# Designing a minibinder for GrpE 2

The target is Protein GrpE 2 from Actinomycetes: MPTRPQEPDRAASDPVEPVPEGAGRPPRGDLPQPGPPARPEATNGEPGPDAAGPAPAEDEYTTAIQELEDRWRRTLADLDNLRKRHARELERERAVERSRTAAAFLPVLDNLELALTHAGADPGAIVEGIRAVRDQAVNVLELLGYPRHAETGVAFDPARHEVVGVVQDPDAPPGTVVEVLRPGYGDGERQLRPAAVTVTKRE

The starting binder has 82 residues: GSSAAVKFRLRALAQTYAQYFADQGGDGPDDKEIKAIFKKILARIDEDDPEWMKKAIKKLLEKATLPGQKKQLENLDRMIDQ

A model of the two together, with the target as the first chain:
């Protein structure tokens, strides 16, 4: 039972809170002011003007604490500004990468439009034109890092395949892909989706 | 086969690589050679010279590192023989 409150969640000293100007934070905020507010002065039989003499150490502590608090607040503000800038830079980079990915498919769309424009002139070539544009799109995905998985006769690979059916084939090794119902794209941690396959089973 | 089908697929590959290089840089020595080979292919694509075209595809196969692109280039090589 280790939770002891004494040294409490000085985790609140984490740099996060004060940057937002927490309402519980006393008057340290925005004031470049007053260093030493609560200094006992001149009530110890000291004459008022001699206040400068008796306790320079106490005055020095108050000033040092104020300076540390000011530096601490500035550091927290700098950290918050850095976080905000980083978030905007990430979003800008994401937008650029989305545009580059979308642009990689523009030639695919252009060739689809071309095939549709010429479909009436040679209807016997429509199937080959569609196949060629599909193959072009597959090539774009591979160049982007997402190779296609649609082969049969290969061994089942859980990094690429998802079994959706099992068939018996006593002449084929167990775990052989015999049909690909839907192609997969990508591998492992970069997988977009696995290939949906049927495989041979053990006896 | 058909000469038209081969030409269409070669133009599609050239367009895909050109867009990829524009987006990703593509400054390696093999990338520059691939660009040069496609430029020559496009310049001669209407010349109906299958022997030259097979040699150009072979050069592309020597530089291709991606299995799907190798398979597409091998298919083109077979289509030229038809």
């Amino acid at each position: 039972m280790p939770t002891r409150p004494q040294e409490p969640d000085r985790a609140a000293s984490d740099p996060v809170e004060p940057v937002p100007e927490g309402a519980g934070r006393p008057p340290r905020g925005d004031l470049p002011q007053p260093g030493p507010p609560a200094r006992p002065e001149a009530t110890n039989g000291e004459p008022g003007p001699d206040a400068a003499g008796p306790a320079p150490a106490e005055d020095e502590y108050t000033t040092a604490i104020q300076e540390l608090e000011d530096r601490w607040r500035r550091t927290l503000a700098d950290l918050d500004n850095l976080r905000k800038r980083h978030a905007r830079e990430l979003e800008r980079e994401r937008a650029v990468e989305r545009s580059r990915t979308a642009a990689a498919f523009l030639p695919v769309l252009d060739n689809l439009e071309l095939a549709l424009t010429h479909a009436g002139a040679d209807p016997g070539a429509i199937v080959e034109g569609i196949r060629a544009v599909r193959d072009q799109a597959v090539n774009v995905l591979e160049l982007l890092g997402y190779p296609r998985h649609a082969e049969t006769g290969v061994a089942f690979d859980p990094a690429r395949h998802e079994v959706v059916g099992v068939v018996q084939d006593p002449d084929a090794p167990p775990g052989t892909v015999v049909e690909v119902l839907r192609p997969g794209y990508g591998d492992g941690e970069r997988q977009l989706r696995p290939a949906a396959v049927t495989v041979t089973k053990r006896e | 086969g058909s000469s038209a089908a081969v030409k269409f697929r070669l133009r599609a590959l050239a367009q895909t690589y050109a867009q990829y290089f524009a987006d990703q840089g593509g400054d390696g020595p093999d990338d520059k050679e691939i660009k040069a080979i496609f430029k020559k292919i496009l310049a001669r694509i209407d010349e109906d010279d299958p022997e030259w075209m097979k040699k150009a595809i072979k050069k592309l196969l020597e530089k291709a590192t991606l299995p799907g692109q190798k398979k597409q280039l091998e298919n083109l090589d077979r289509m030229i023989d038809q």

The site lies mainly on two helical stretches of the target, E97 to L114 and E128 to L144. It mixes greasy side chains such as V140 and L143 with charged ones such as R100, E128 and D135.

All structures and binding effects here are computed, not measured, and may be mistaken. Each candidate is compared with the parent sequence, the best design up to that point. Substituted positions always belong to the binder.

## The loop and the start of helix 4

Q: The starting binder has no reliable placement on the target, so its loop residue L66 has no known partners. What is the predicted verdict on L to Y at position 66?

A: Unfavourable; modelled binding goes down. The candidate is also unplaced, leaving no contacts to explain the drop, and it is set aside.

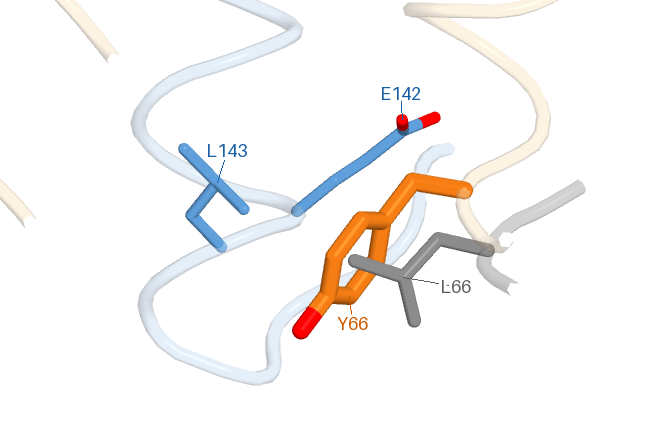
L to Y at position 66 with target E142 and L143; close-ups show the old side chain gray, the new one orange and target residues blue. Each close-up shows one of several predicted models, with close polar atoms joined by dashes; the discussion ignores those that don't recur across predictions.

Q: P67, in helix 4, likewise has no known partners. Would P to Y at position 67 be expected to raise or lower binding?

A: Lower it, most likely. There is still no dependable pose, so the cause is unclear. The starting binder remains the parent sequence.

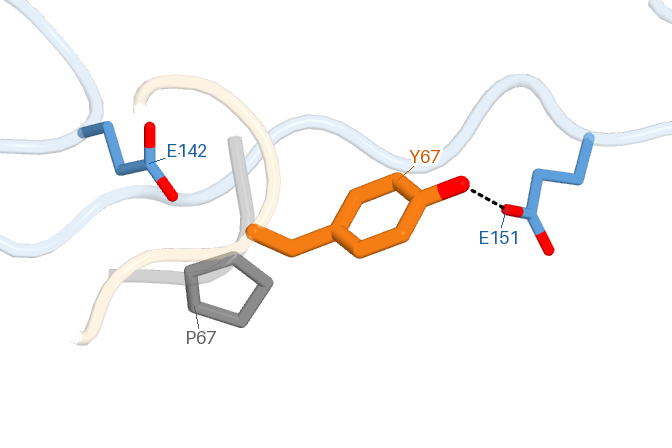
P to Y at position 67, with target E142 and E151.

## Along helix 1

Q: Y20 and D23 sit in helix 1, with no contacts assigned. With Y to H at position 20 and D to N at position 23, is the candidate predicted to bind less well?

A: No, far better, and it becomes the parent sequence. The binder now takes a definite position. H20 rests against target L143, while N23 lies against target R100, hydrogen-bonding through its own backbone and also to the arginine's backbone. A neutral amide can donate a hydrogen bond where aspartate cannot, which may help, but neither substitution can be credited alone.

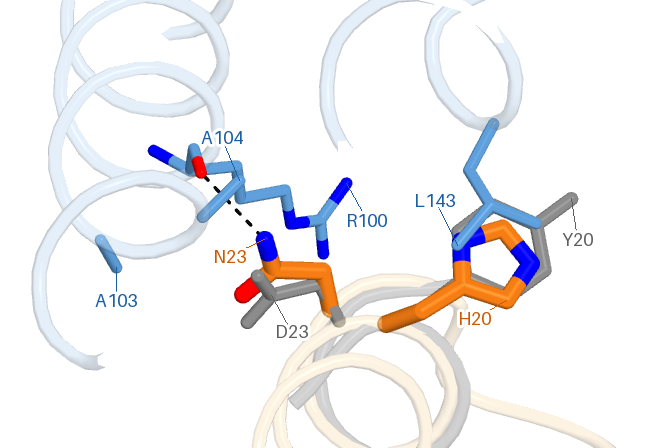
Y to H at position 20 and D to N at position 23, with target R100, A103, A104 and L143.

Q: A5 touches target E128, and F8 nestles against target N111, A132 and V133. Do A to N at position 5 and F to L at position 8 make a stronger or weaker predicted binder?

A: Much weaker, so both are dropped. N5 hydrogen-bonds to E128, but L8 reaches only A132. Binder R9 also loses its salt bridge to E128, and binder Q72 stops leaning on target D135. Leucine may underfill the ring's space, or asparagine may compete for E128; the paired test cannot say.

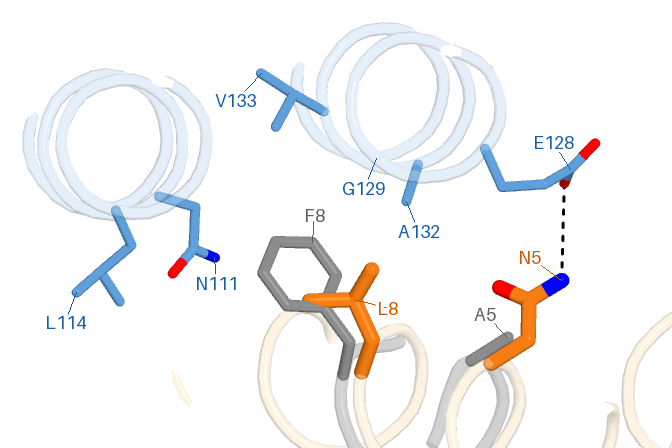
A to N at position 5 and F to L at position 8, with target N111, E128, A132 and V133.

Q: R9 forms salt bridges with target E128 and D135 and lies across A132. What is the computed verdict on R to F at position 9?

A: Strongly unfavourable; predicted binding falls sharply, and R9 stays. The candidate no longer docks reliably, probably because an uncharged ring cannot pair with the acidic side chains.

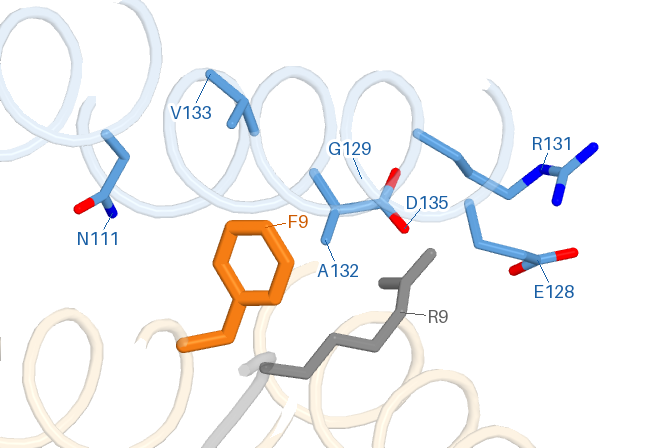
R to F at position 9, with target E128, A132 and D135.

Q: Y17 only grazes target N139 and L143. Should Y to F at position 17 raise or lower modelled binding?

A: Lower it, most likely by a lot, so tyrosine is retained. Removing just the hydroxyl leaves the binder without a trustworthy pose. Its faint target contacts do not explain so large an effect.

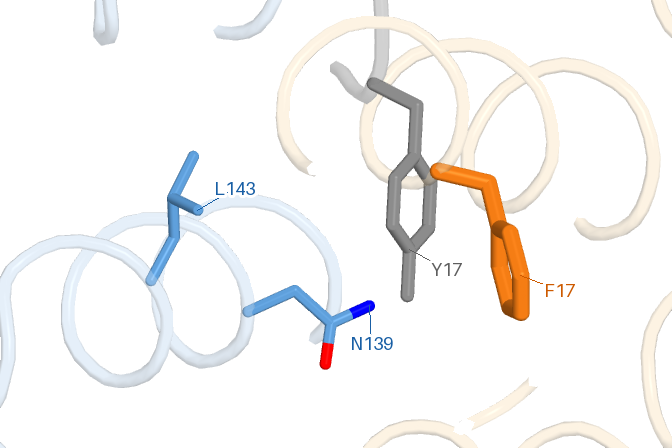
Y to F at position 17, with target N139 and L143.

Q: Q24 has no lasting contact with the target. Is Y to Q's replacement, that is, Q to Y at position 24, predicted to bind less well than the parent sequence?

A: No, it is expected to bind better, and it is carried forward. Y24 hydrogen-bonds to target E97 and settles against R100 and L144, although binder Q19 loses touch with target A104. Tyrosine seems to suit this mixed patch, offering a ring to the nonpolar surfaces and a hydroxyl to the acid.

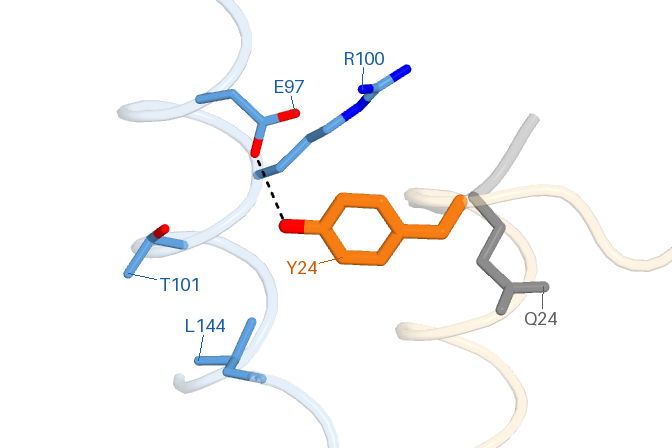
Q to Y at position 24, with target E97, R100 and L144.

## Helices 1 and 4 across the site

Q: Q72, in helix 4, rests on target D135 and hydrogen-bonds to its backbone. Does Q to N at position 72 give a stronger or weaker binder in the model?

A: Far weaker, and Q72 stays. No convincing placement survives. Asparagine has the same amide on a chain one carbon shorter, so it plausibly cannot reach that backbone.

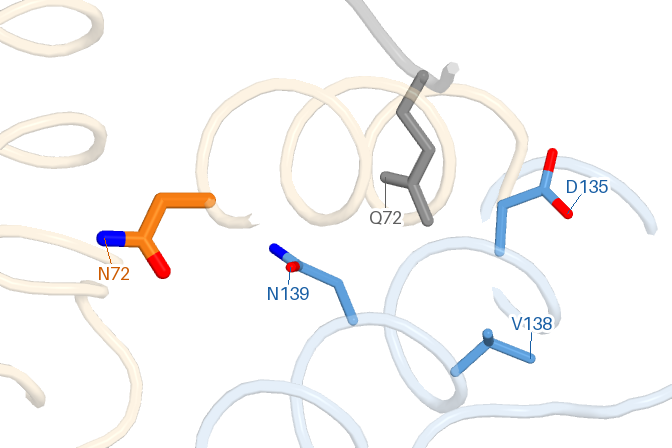
Q to N at position 72, overlaid on the parent's pose, with target D135, V138 and N139.

Q: R9 pairs with target E128 and D135 and touches A132, while M79 in helix 4 just brushes E128. What is the predicted verdict on R to Y at position 9 with M to S at position 79?

A: Unfavourable; computed binding goes down, and neither is kept. Y9 only skims target D135 and N139, and S79 holds no steady contact. Binder Y17 gains contact with target L143 and Q72 a hydrogen bond to target N139, while F8 loses target L114. The missing salt bridges are a likely cost, though position 79 may contribute.

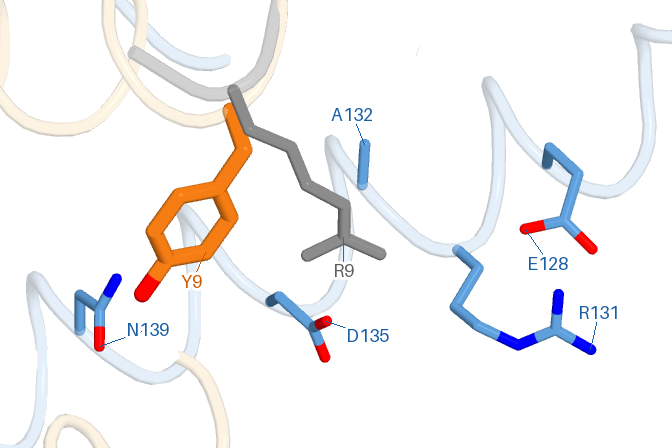
R to Y at position 9, with target E128, A132, D135 and N139.

Q: Y24 hydrogen-bonds to target E97 and lies against R100 and L144. Would Y to M at position 24 be expected to raise or lower binding?

A: Lower it, most likely, so Y24 remains. Like the original glutamine, methionine finds no stable partner. A long, flexible chain apparently cannot stand in for the ring and hydroxyl.

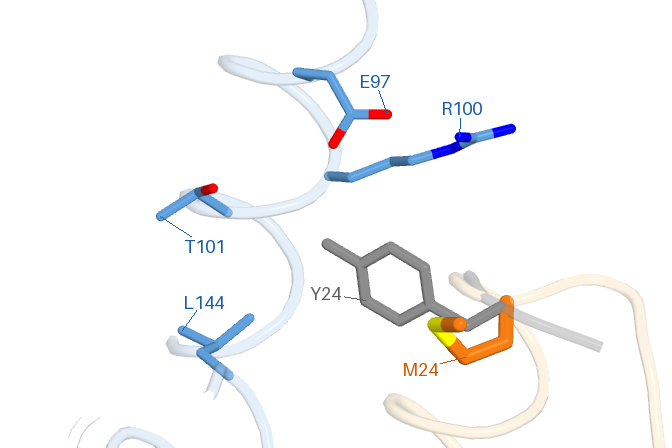
Y to M at position 24, with target E97, R100 and L144.

Q: L13 lightly touches target N139, and Q72 holds target D135. With L to M at position 13 and Q to Y at position 72, is binding predicted to be poorer?

A: Yes, much poorer, and both are discarded. M13 still only grazes N139, while Y72 trades D135 for N139 and L143. Binder Y17 gains target L143, but Q15 loses target P107, and L66 loses target E142 and L143. Giving up the D135 backbone bond may be costly, consistent with the asparagine result, though M13 cannot be ruled out.

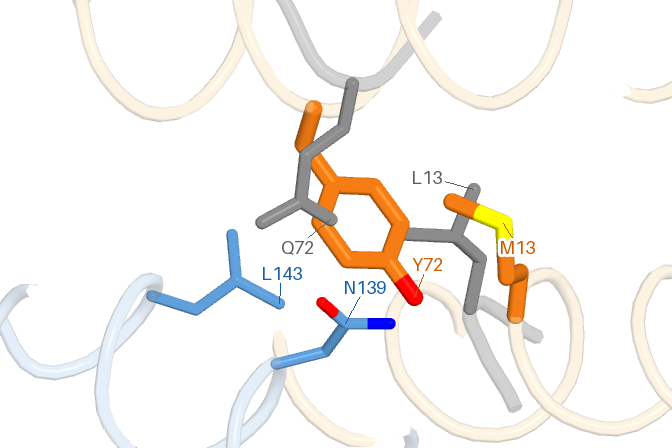
L to M at position 13 and Q to Y at position 72, with the old binder overlaid on the new pose beside target N139 and L143.

Q: A12 sits against target Q136 and hydrogen-bonds to it through the binder's backbone, while L66 now rests on target E142 and L143. Do A to H at position 12 and L to Y at position 66 give a stronger or weaker predicted binder?

A: Much weaker, and the parent sequence stands. The model can no longer place the binder with confidence. Histidine may crowd a close approach to Q136, but Y66 also fared poorly in the starting binder, so either could be responsible.

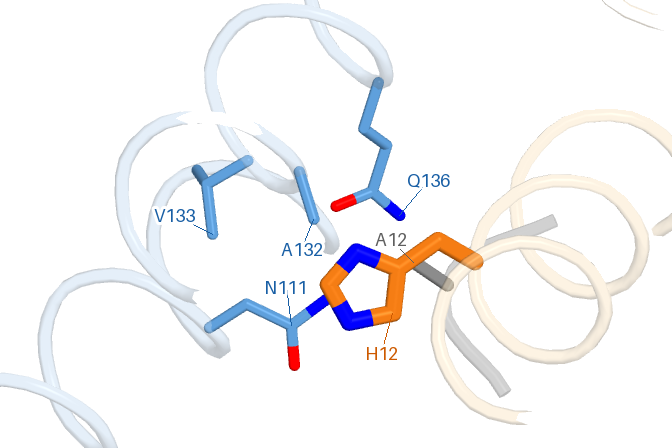
A to H at position 12, with target N111, A132, V133 and Q136.

Q: N23 lies against target R100, with hydrogen bonds involving each residue's backbone. What is the modelled verdict on N to S at position 23?

A: Unfavourable; predicted binding goes down, so N23 is kept. Serine still touches R100 and keeps the bond made by the binder's backbone, and binder Y17 gains target L143. However, the bond to R100's backbone disappears, probably because serine is too short.

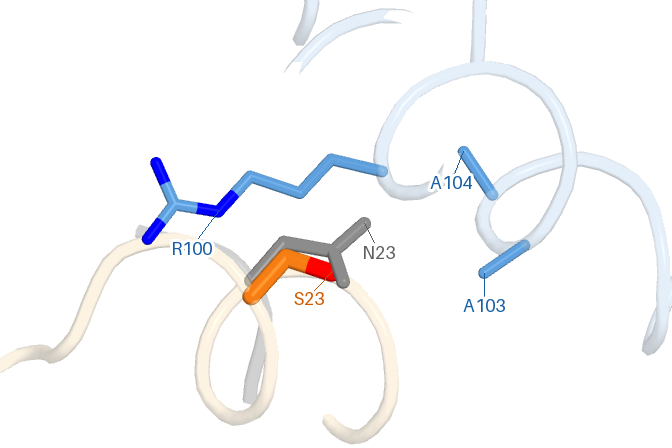
N to S at position 23, with target R100, A103 and A104.

## Facing the target's E128 to L144 stretch

Q: Q69, in helix 4, hydrogen-bonds to target E142 through its own backbone. Would Q to I at position 69 be expected to raise or lower binding?

A: Raise it, most likely, and this candidate becomes the parent sequence. I69 keeps the backbone bond and fits against target N139 and L143. Binder T16 and Q72 also gain contacts with N139, and Q19 regains target A104, while F8 loses target L114. A branched, greasy side chain probably covers this patch better than glutamine does.

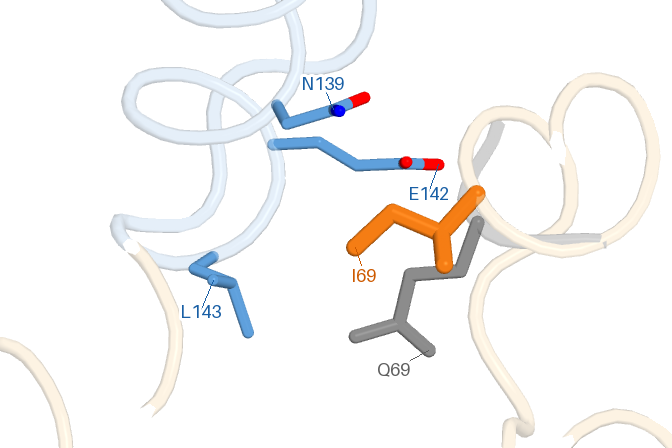
Q to I at position 69, with target N139, E142 and L143.

Q: R9 still bridges target E128 and D135 over A132. Is the candidate with R to L at position 9 predicted to bind less well?

A: Yes, far less well, and it is dropped. L9 keeps the A132 contact but forms no salt bridges. Binder A5 also loses E128, and Q72 loses its bond to D135's backbone. Together with the phenylalanine and tyrosine results, this suggests that nonpolar contact cannot replace the charge.

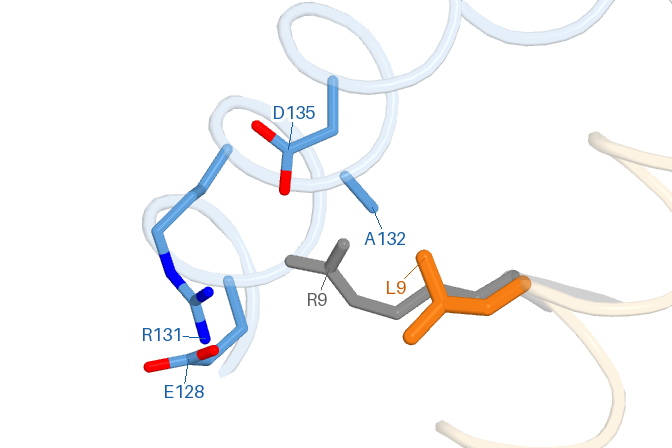
R to L at position 9, with target E128, A132 and D135.

## The whole interface

The best design carries Y to H at position 20, D to N at position 23, Q to Y at position 24 and Q to I at position 69. It has a confidently modelled interface and is predicted to bind far better than the start.

Its sequence is: GSSAAVKFRLRALAQTYAQHFANYGGDGPDDKEIKAIFKKILARIDEDDPEWMKKAIKKLLEKATLPGIKKQLENLDRMIDQ

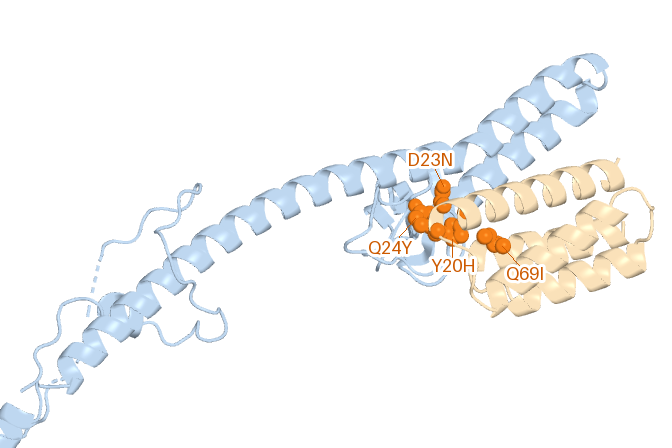
The final complex, with the target pale blue, the binder pale orange and side chains that differ from the start as orange spheres.

The predictions favor a binder that lays helix 1 along the site, supported by helix 4. They favor arginine at position 9 for target E128 and D135, asparagine at 23 for the backbone of target R100, and tyrosine at 24 for target E97, R100 and L144. In helix 4, they favor isoleucine at 69 against target N139 and L143, and glutamine at 72 to reach the backbone of target D135. Tyrosine is preferred to phenylalanine at 17, for reasons that remain unclear.

Binder F8 against target A132 and V133, the small A12 beside target Q136, and H20 and L66 on target L143 also look worth keeping, though none was changed alone in a docked parent. The predictions argue against uncharged residues at 9, shorter polar side chains at 23 or 72, and flexible chains in place of the ring at 24.